Engineer: The target is a class IV aminotransferase from Hoylesella nanceiensis, possibly just one domain of it, and the binder is a nanobody.

Target sequence: MCQYVETIKVVNNCALNLAYHNARFIETQAKVFGLVWSEHIEHFLPNVPLQAEPIKVRIVYDCNGVVETSFETYNRRAITSLKLVENNEIDYTYKSTNRLLLNELYAMRQQGSDVLIVKNGLITDTSYCNVALFDGHRYLTPAQPLHKGTTLTRLLHENKLTSCPISPQNLHQFVFLSPFNAMIELGEIKIDINAIQP

Starting nanobody: EVQLVESGGGLVQAGGFLRLSCELRGSTFSGYAMAWFRQAPGKEREFVAGMSRVTVYPEFVKGRFTISRDNAKSTVYLQMSSLKPEDTAIYFCARSTVKNTLNFFNGDFYWGRGTQVTVSS

Computed backbone of the complex, before any changes:
Amino acid sequence: MCQYVETIKVVNNCALNLAYHNARFIETQAKVFGLVWSEHIEHFLPNVPLQAEPIKVRIVYDCNGVVETSFETYNRRAITSLKLVENNEIDYTYKSTNRLLLNELYAMRQQGSDVLIVKNGLITDTSYCNVALFDGHRYLTPAQPLHKGTTLTRLLHENKLTSCPISPQNLHQFVFLSPFNAMIELGEIKIDINAIQP
Amino acid sequence: EVQLVESGGGLVQAGGFLRLSCELRGSTFSGYAMAWFRQAPGKEREFVAGMSRVTVYPEFVKGRFTISRDNAKSTVYLQMSSLKPEDTAIYFCARSTVKNTLNFFNGDFYWGRGTQVTVSS
Repeated sequence: MCQYVETIKVVNNCALNLAYHNARFIETQAKVFGLVWSEHIEHFLPNVPLQAEPIKVRIVYDCNGVVETSFETYNRRAITSLKLVENNEIDYTYKSTNRLLLNELYAMRQQGSDVLIVKNGLITDTSYCNVALFDGHRYLTPAQPLHKGTTLTRLLHENKLTSCPISPQNLHQFVFLSPFNAMIELGEIKIDINAIQP
Repeated sequence: EVQLVESGGGLVQAGGFLRLSCELRGSTFSGYAMAWFRQAPGKEREFVAGMSRVTVYPEFVKGRFTISRDNAKSTVYLQMSSLKPEDTAIYFCARSTVKNTLNFFNGDFYWGRGTQVTVSS
């Protein structure tokens, strides 16, 4: 049975970006399972311990509804370099708990912190983040990410990113790459463009 | 009067398993949240597992502990496997005072007396 996940950042007992998480929760049920689900994601969000550190809440669901929730203190891994890897067959349109191919690509990072996945000649995502590239003036983000993350959707709605095709050959035009997801904000991590290896 | 009676604790070797039971007497737990907490000597009480409309776990028990209930017997269970010395604690059963809550940290609970689990290395 295919399962899907929403990963929600909680800071000071405040869950961030709930509207975007709910929209993805509903869209996945409609597009993958053909269901109309009336309950909002907030209904399944437990209270968590009060603490200074961010908490990562995972809500796992399938065609029968929410299966399980869990939480942990979030500890961010360091990402200082990326290895370009090409794969034209990968499909991660929906945020599945089955990460087998993404994990195989991650294993190809060699000495890098993660991979930067190239699909059909264009830059997409890392193994677990969307990306934006800073050109000195604005952030550009790949036009065809592997997965349309909730933070990506929010940043596009807020006009903080410009969507366009980006190729490995164009990387030299940028100062740095910033990976982001529900737990990592835009600009929080900045990877020098010269730390992205072919 | 709501009473929660835990049983099934004891001494077990590391890597072993144990099943805790908690019977609710004097009321029903149907529709209420049930939870297990633990408290090691010198530490604060710690949430281990809860269930209401969904199950909730902290990641440190991931895949090792499972909460379940039998509404007909008014009993909640904690199945514990791959036990570690760090799991040594008094384990408390709890029932929420309100139905359908997912608040295991700020809510009011009826508490059991606890049952000792000791995991030897």

Where do they meet?

Analyst: Binder CDR2 pairs backbone to backbone with the target strand running from V66 to E72. CDR3 lies on the target's L45 to L50 loop, and both CDRs reach the helical residue F44. Numbering is sequential along each chain, not an antibody scheme. All structures and outcomes here are computed, so real binding may differ.

Engineer: Binder V56 touches target P46 and F71, while binder F105 covers target N47, V48, P49 and F71. Will V56I+F105G let the binder engage more strongly?

Analyst: No, far less strongly in the prediction, with no reliable pose. Losing the ring probably uncovers a hydrophobic patch, though either mutation could contribute.

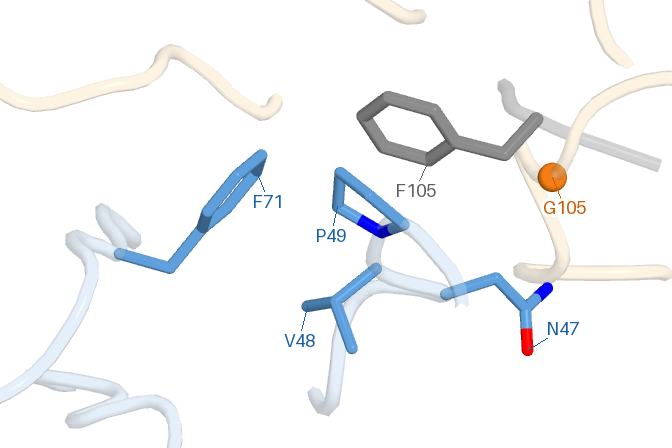
Binder F105G beside target N47, V48, P49 and F71, with the old side chain gray, the new one orange and target residues blue. These views use one predicted model apiece and draw its polar contacts as dashes; the text follows the consensus of the predictions, so the two can differ.

Engineer: Binder L102 rests against target F44 and P46 and makes a backbone hydrogen bond with N47. What happens with L102F?

Analyst: Predicted binding decreases, and the placement becomes uncertain. Phenylalanine is also hydrophobic, so its larger, flatter shape may be the problem.

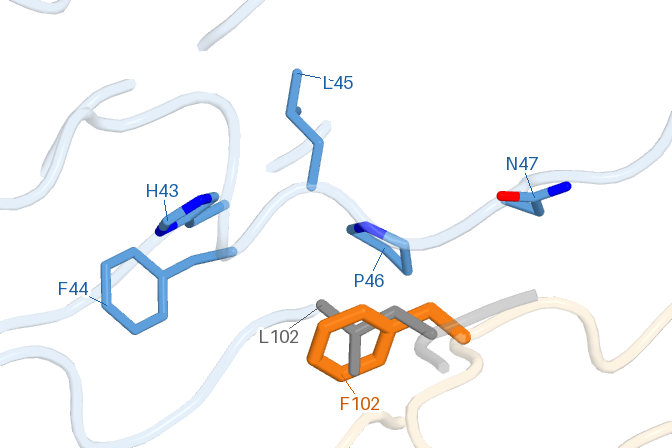
Binder L102F beside target H43 through N47.

Engineer: Binder R53 hydrogen-bonds to target H43. Binder E59 bonds to target S70 and the F71 backbone, near the like-charged E72. Is R53E+E59T worse than the working design?

Analyst: Yes, it is predicted to be far worse, without a dependable pose. Losing side-chain hydrogen bonds may outweigh any relief of repulsion, but I can't separate the mutations.

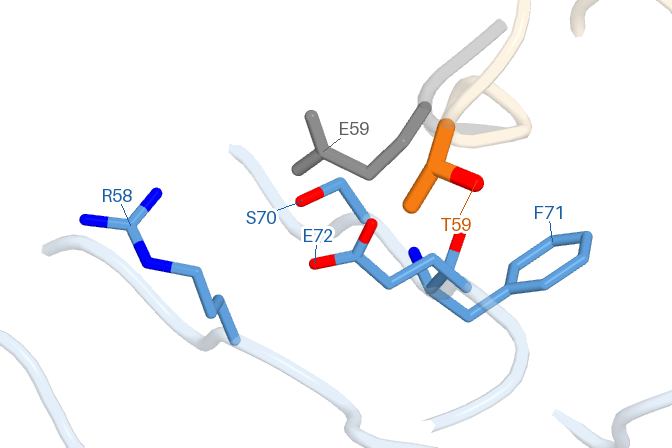
Binder E59T, laid onto the earlier pose, beside target R58, S70, F71 and E72.

Engineer: Binder P58 touches target F71, and binder L102 sits on target F44 and P46. Good or bad for binding: P58Q+L102F?

Analyst: Very bad, by prediction, and no convincing complex forms. L102F hurts alone, and the larger drop here suggests that losing proline adds to the damage.

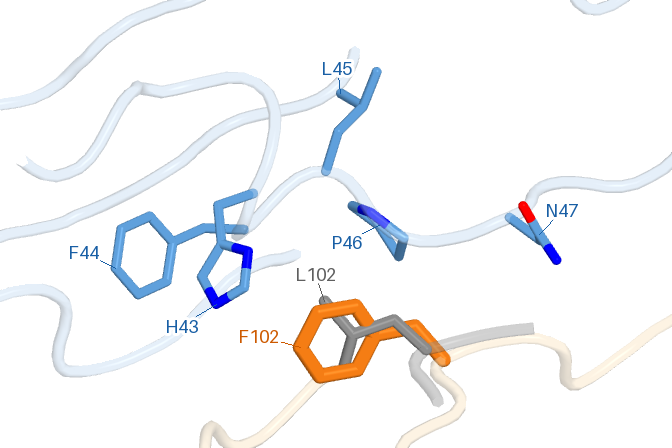
Binder L102F with target H43 through N47 around it.

Engineer: Binder T55 makes only a backbone hydrogen bond, with target T69. Will T55R strengthen engagement?

Analyst: Yes, greatly, in the model, and this becomes the working design. R55 keeps the same backbone bond, so its contacts don't explain the gain. A positive charge near target E68 might help.

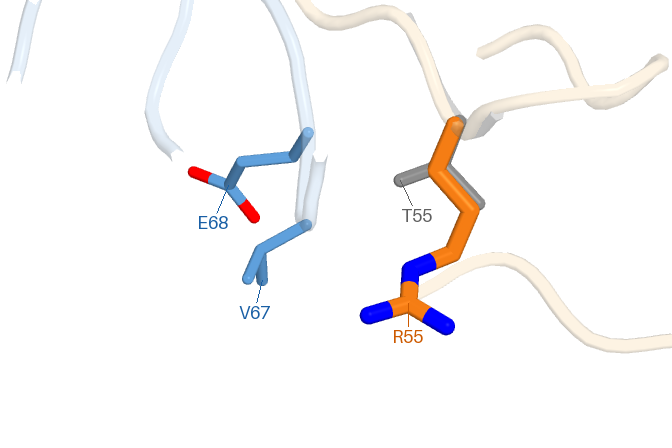
Binder T55R beside target V67 and E68.

Engineer: Binder F105 lies across target N47, V48, P49 and F71. What does F105R do?

Analyst: Predicted binding falls steeply, with no trustworthy pose. This mutation stands alone, so the position clearly matters. A flexible, charged side chain probably suits that largely nonpolar patch poorly.

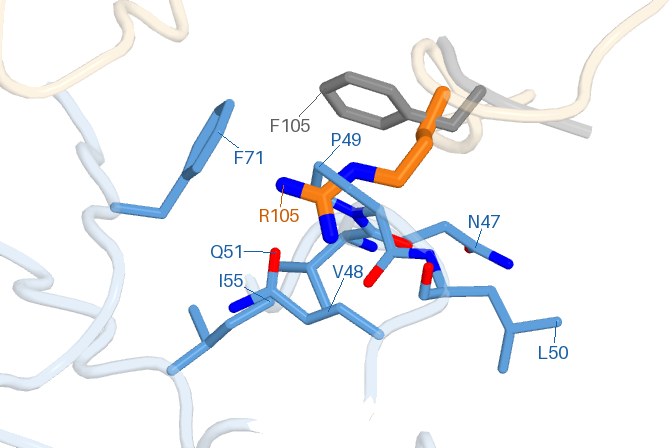
Binder F105R, laid onto the earlier pose, among target N47 through Q51, I55 and F71.

Engineer: Binder R53 holds target H43, and binder F105 spans the target loop and F71. Is R53G+F105L worse than the working design?

Analyst: Yes, much worse as computed, and the pose is unresolved. Leucine may cover too little of the patch, but glycine also removes the arginine's bonding groups, so the cause is ambiguous.

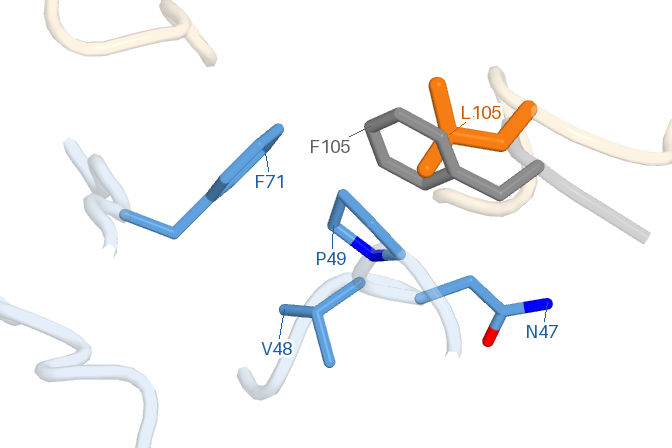
Binder F105L beside target N47, V48, P49 and F71.

Engineer: In the working design, binder E59 forms a salt bridge with target R58 as well as bonding to S70. Binder L102 still meets target F44 and P46. Good or bad: E59Q+L102W?

Analyst: Very bad for predicted binding, with no settled placement. Glutamine cannot form that salt bridge, and tryptophan may be too bulky. Either could be responsible.

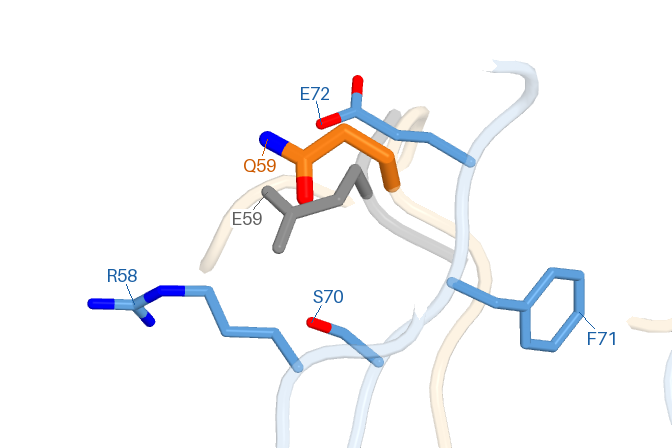
Binder E59Q beside target R58, S70, F71 and E72.

Engineer: With R55 in place, will L102F, at the contact with target F44 and P46, let the binder engage more strongly?

Analyst: No, it is expected to engage far less strongly, again without a reliable pose. The gain from R55 apparently cannot offset a poor fit here.

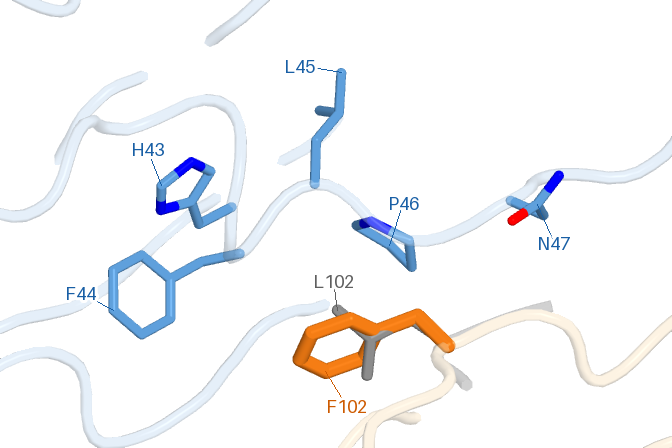
Binder L102F near target H43 through N47.

Engineer: Binder V54 now touches target V66, E68 and T69, while binder L102 leans on target F44 and P46. What happens with V54P+L102K?

Analyst: Modelled binding drops sharply, and no clear pose emerges. Proline could distort CDR2 just before the paired strand, and lysine brings charge to a nonpolar contact. Their effects can't be told apart.

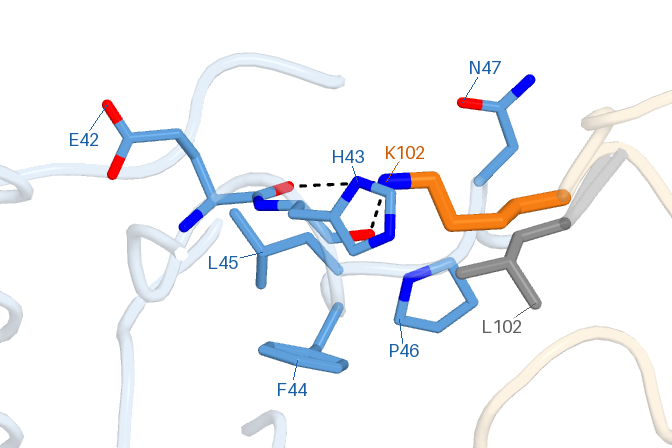
Binder L102K beside target E42 through N47.

Engineer: Binder V56 contacts target P46 and F71, and binder N103 touches target N47. Is V56L+N103M worse than the working design?

Analyst: No, it's predicted to be better, and both mutations join R55 in the working design. L56 keeps its contacts and adds target T69 and S70, while M103 still touches only N47. Binder V54 trades target E68 for F44 and P46, and binder R55 gains another backbone hydrogen bond to target T69. Leucine's longer reach plausibly fills the space better, though methionine may share the credit.

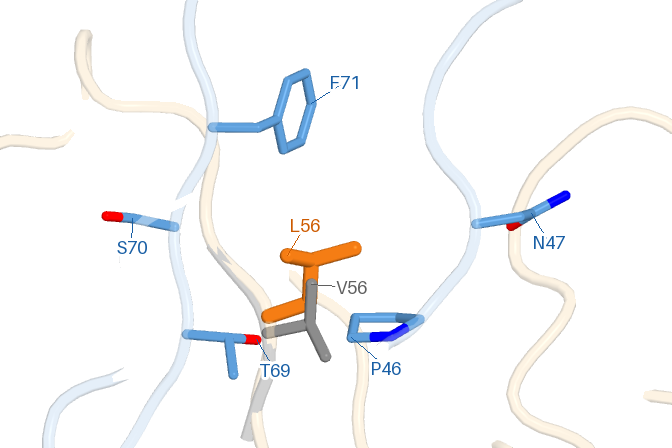
Binder V56L beside target P46, N47, T69, S70 and F71.

Engineer: Binder F105 covers its usual patch, and its backbone now bonds to target N47. Good or bad: F105H?

Analyst: Very bad, the model says, and it finds no dependable placement. A ring alone seems insufficient, since histidine is smaller and more polar than phenylalanine.

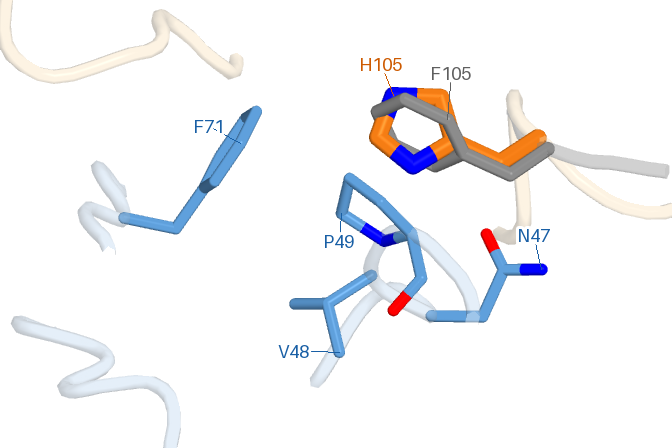
Binder F105H, laid onto the earlier pose, beside target N47, V48, P49 and F71.

Engineer: Binder R55 now bonds to the target V67 backbone as well as T69. Binder L56 touches target P46, T69, S70 and F71. Will R55K+L56I strengthen engagement?

Analyst: No, predicted engagement weakens. K55 keeps only one backbone bond with target T69, I56 reaches only target P46 and F71, and binder V54 loses several contacts. The charge is unchanged, so arginine's bonding geometry, leucine's shape or both probably matter.

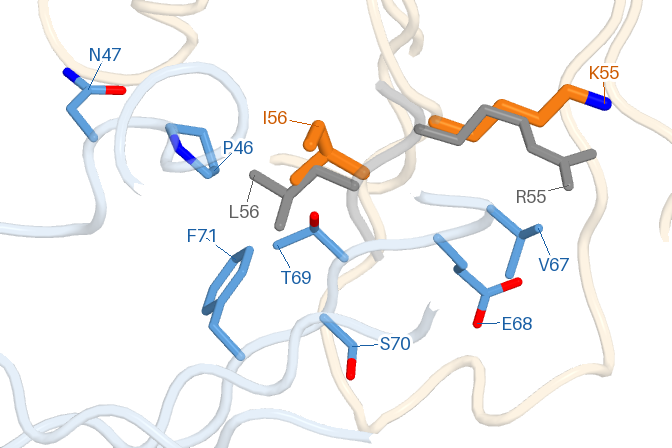
Binder R55K+L56I beside target P46, N47 and V67 through F71.

Engineer: Binder Y57 lies against target E68 and pairs with the T69 and F71 backbone, next to binder L56 on target P46 and T69 through F71. What happens with L56I+Y57N?

Analyst: Computed binding decreases greatly. I56 misses target S70, N57 loses target E68 and the F71 backbone bond, and binder R55 lets go of target V67. The strand pairing seems to loosen, though neither mutation is isolated.

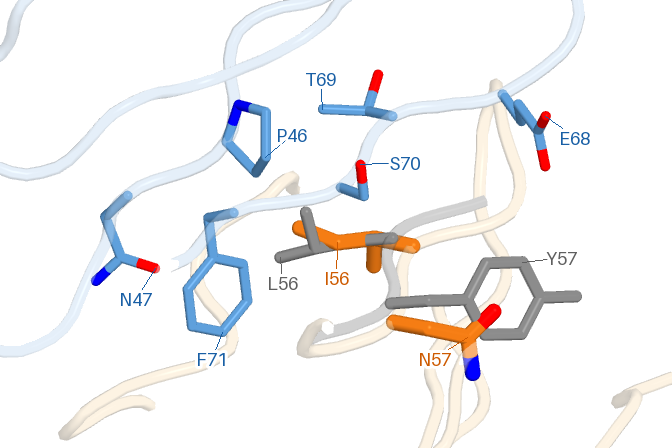
Binder L56I+Y57N beside target P46, N47 and E68 through F71.

Engineer: Binder L102 now nestles against target F44, L45 and P46, with its backbone bonded to N47. Is L102G worse than the working design?

Analyst: Yes, far worse by prediction. G102 only grazes target N47, and binder V54 and F104 both lose target P46. Leucine appears to support the packing of both CDRs, with glycine too small and the aromatics probably too large.

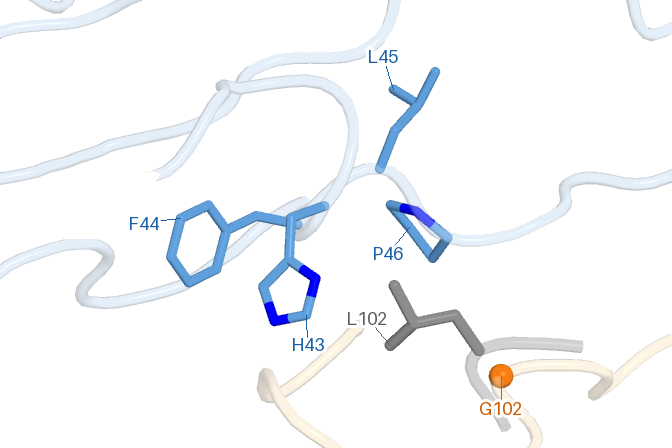
Binder L102G beside target H43 through P46.

Engineer: Binder P58 touches only target F71. Good or bad: P58L?

Analyst: Very bad for predicted binding. L58 still touches target F71, binder K62 picks up target E68, and binder V54 loses target T69. Those small shifts hardly explain the drop. Proline may hold the backbone in a useful shape, which would also fit the P58Q result.

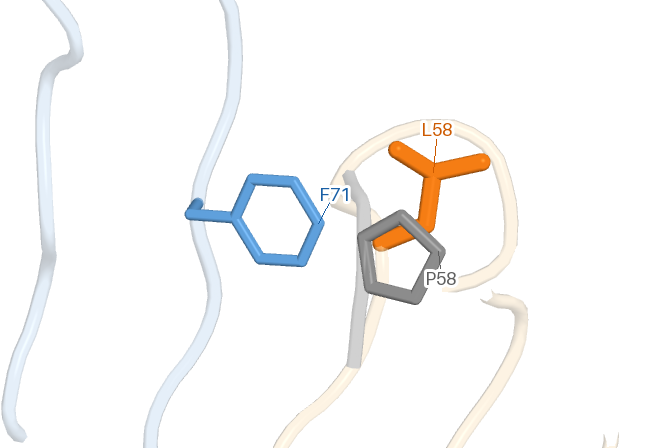
Binder P58L beside target F71.

Engineer: Which design is best overall?

Analyst: The one carrying T55R+V56L+N103M. It is predicted to bind far better than the start, with a confidently modelled interface.

Final nanobody: EVQLVESGGGLVQAGGFLRLSCELRGSTFSGYAMAWFRQAPGKEREFVAGMSRVRLYPEFVKGRFTISRDNAKSTVYLQMSSLKPEDTAIYFCARSTVKNTLMFFNGDFYWGRGTQVTVSS

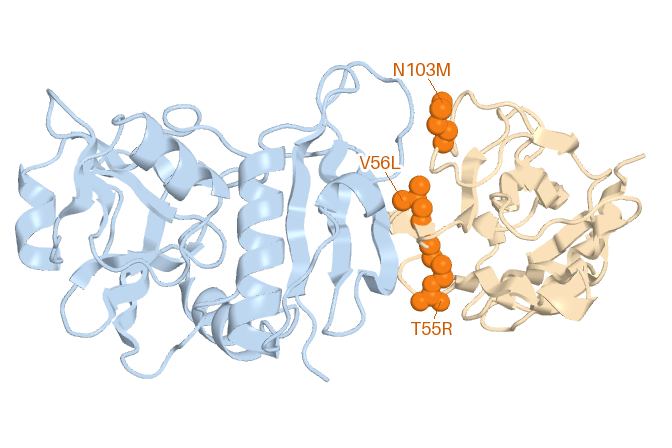
The final complex, with the target pale blue, the binder pale orange and side chains changed from the start as orange spheres.

Engineer: What does this target want from a binder?

Analyst: The predictions favor a CDR2 paired with target T69 and F71, carrying arginine at binder position 55 and rigid proline at 58. Binder L56, M103, Y57, R53 and E59 also look worth keeping, though each changes only alongside another mutation. In CDR3, they favor leucine at 102 against target F44 through P46, and phenylalanine at 105 across target N47 through P49 and F71. They disfavor shrinking either of these two, adding charge or polarity to them, putting an aromatic at 102, or loosening the strand pairing.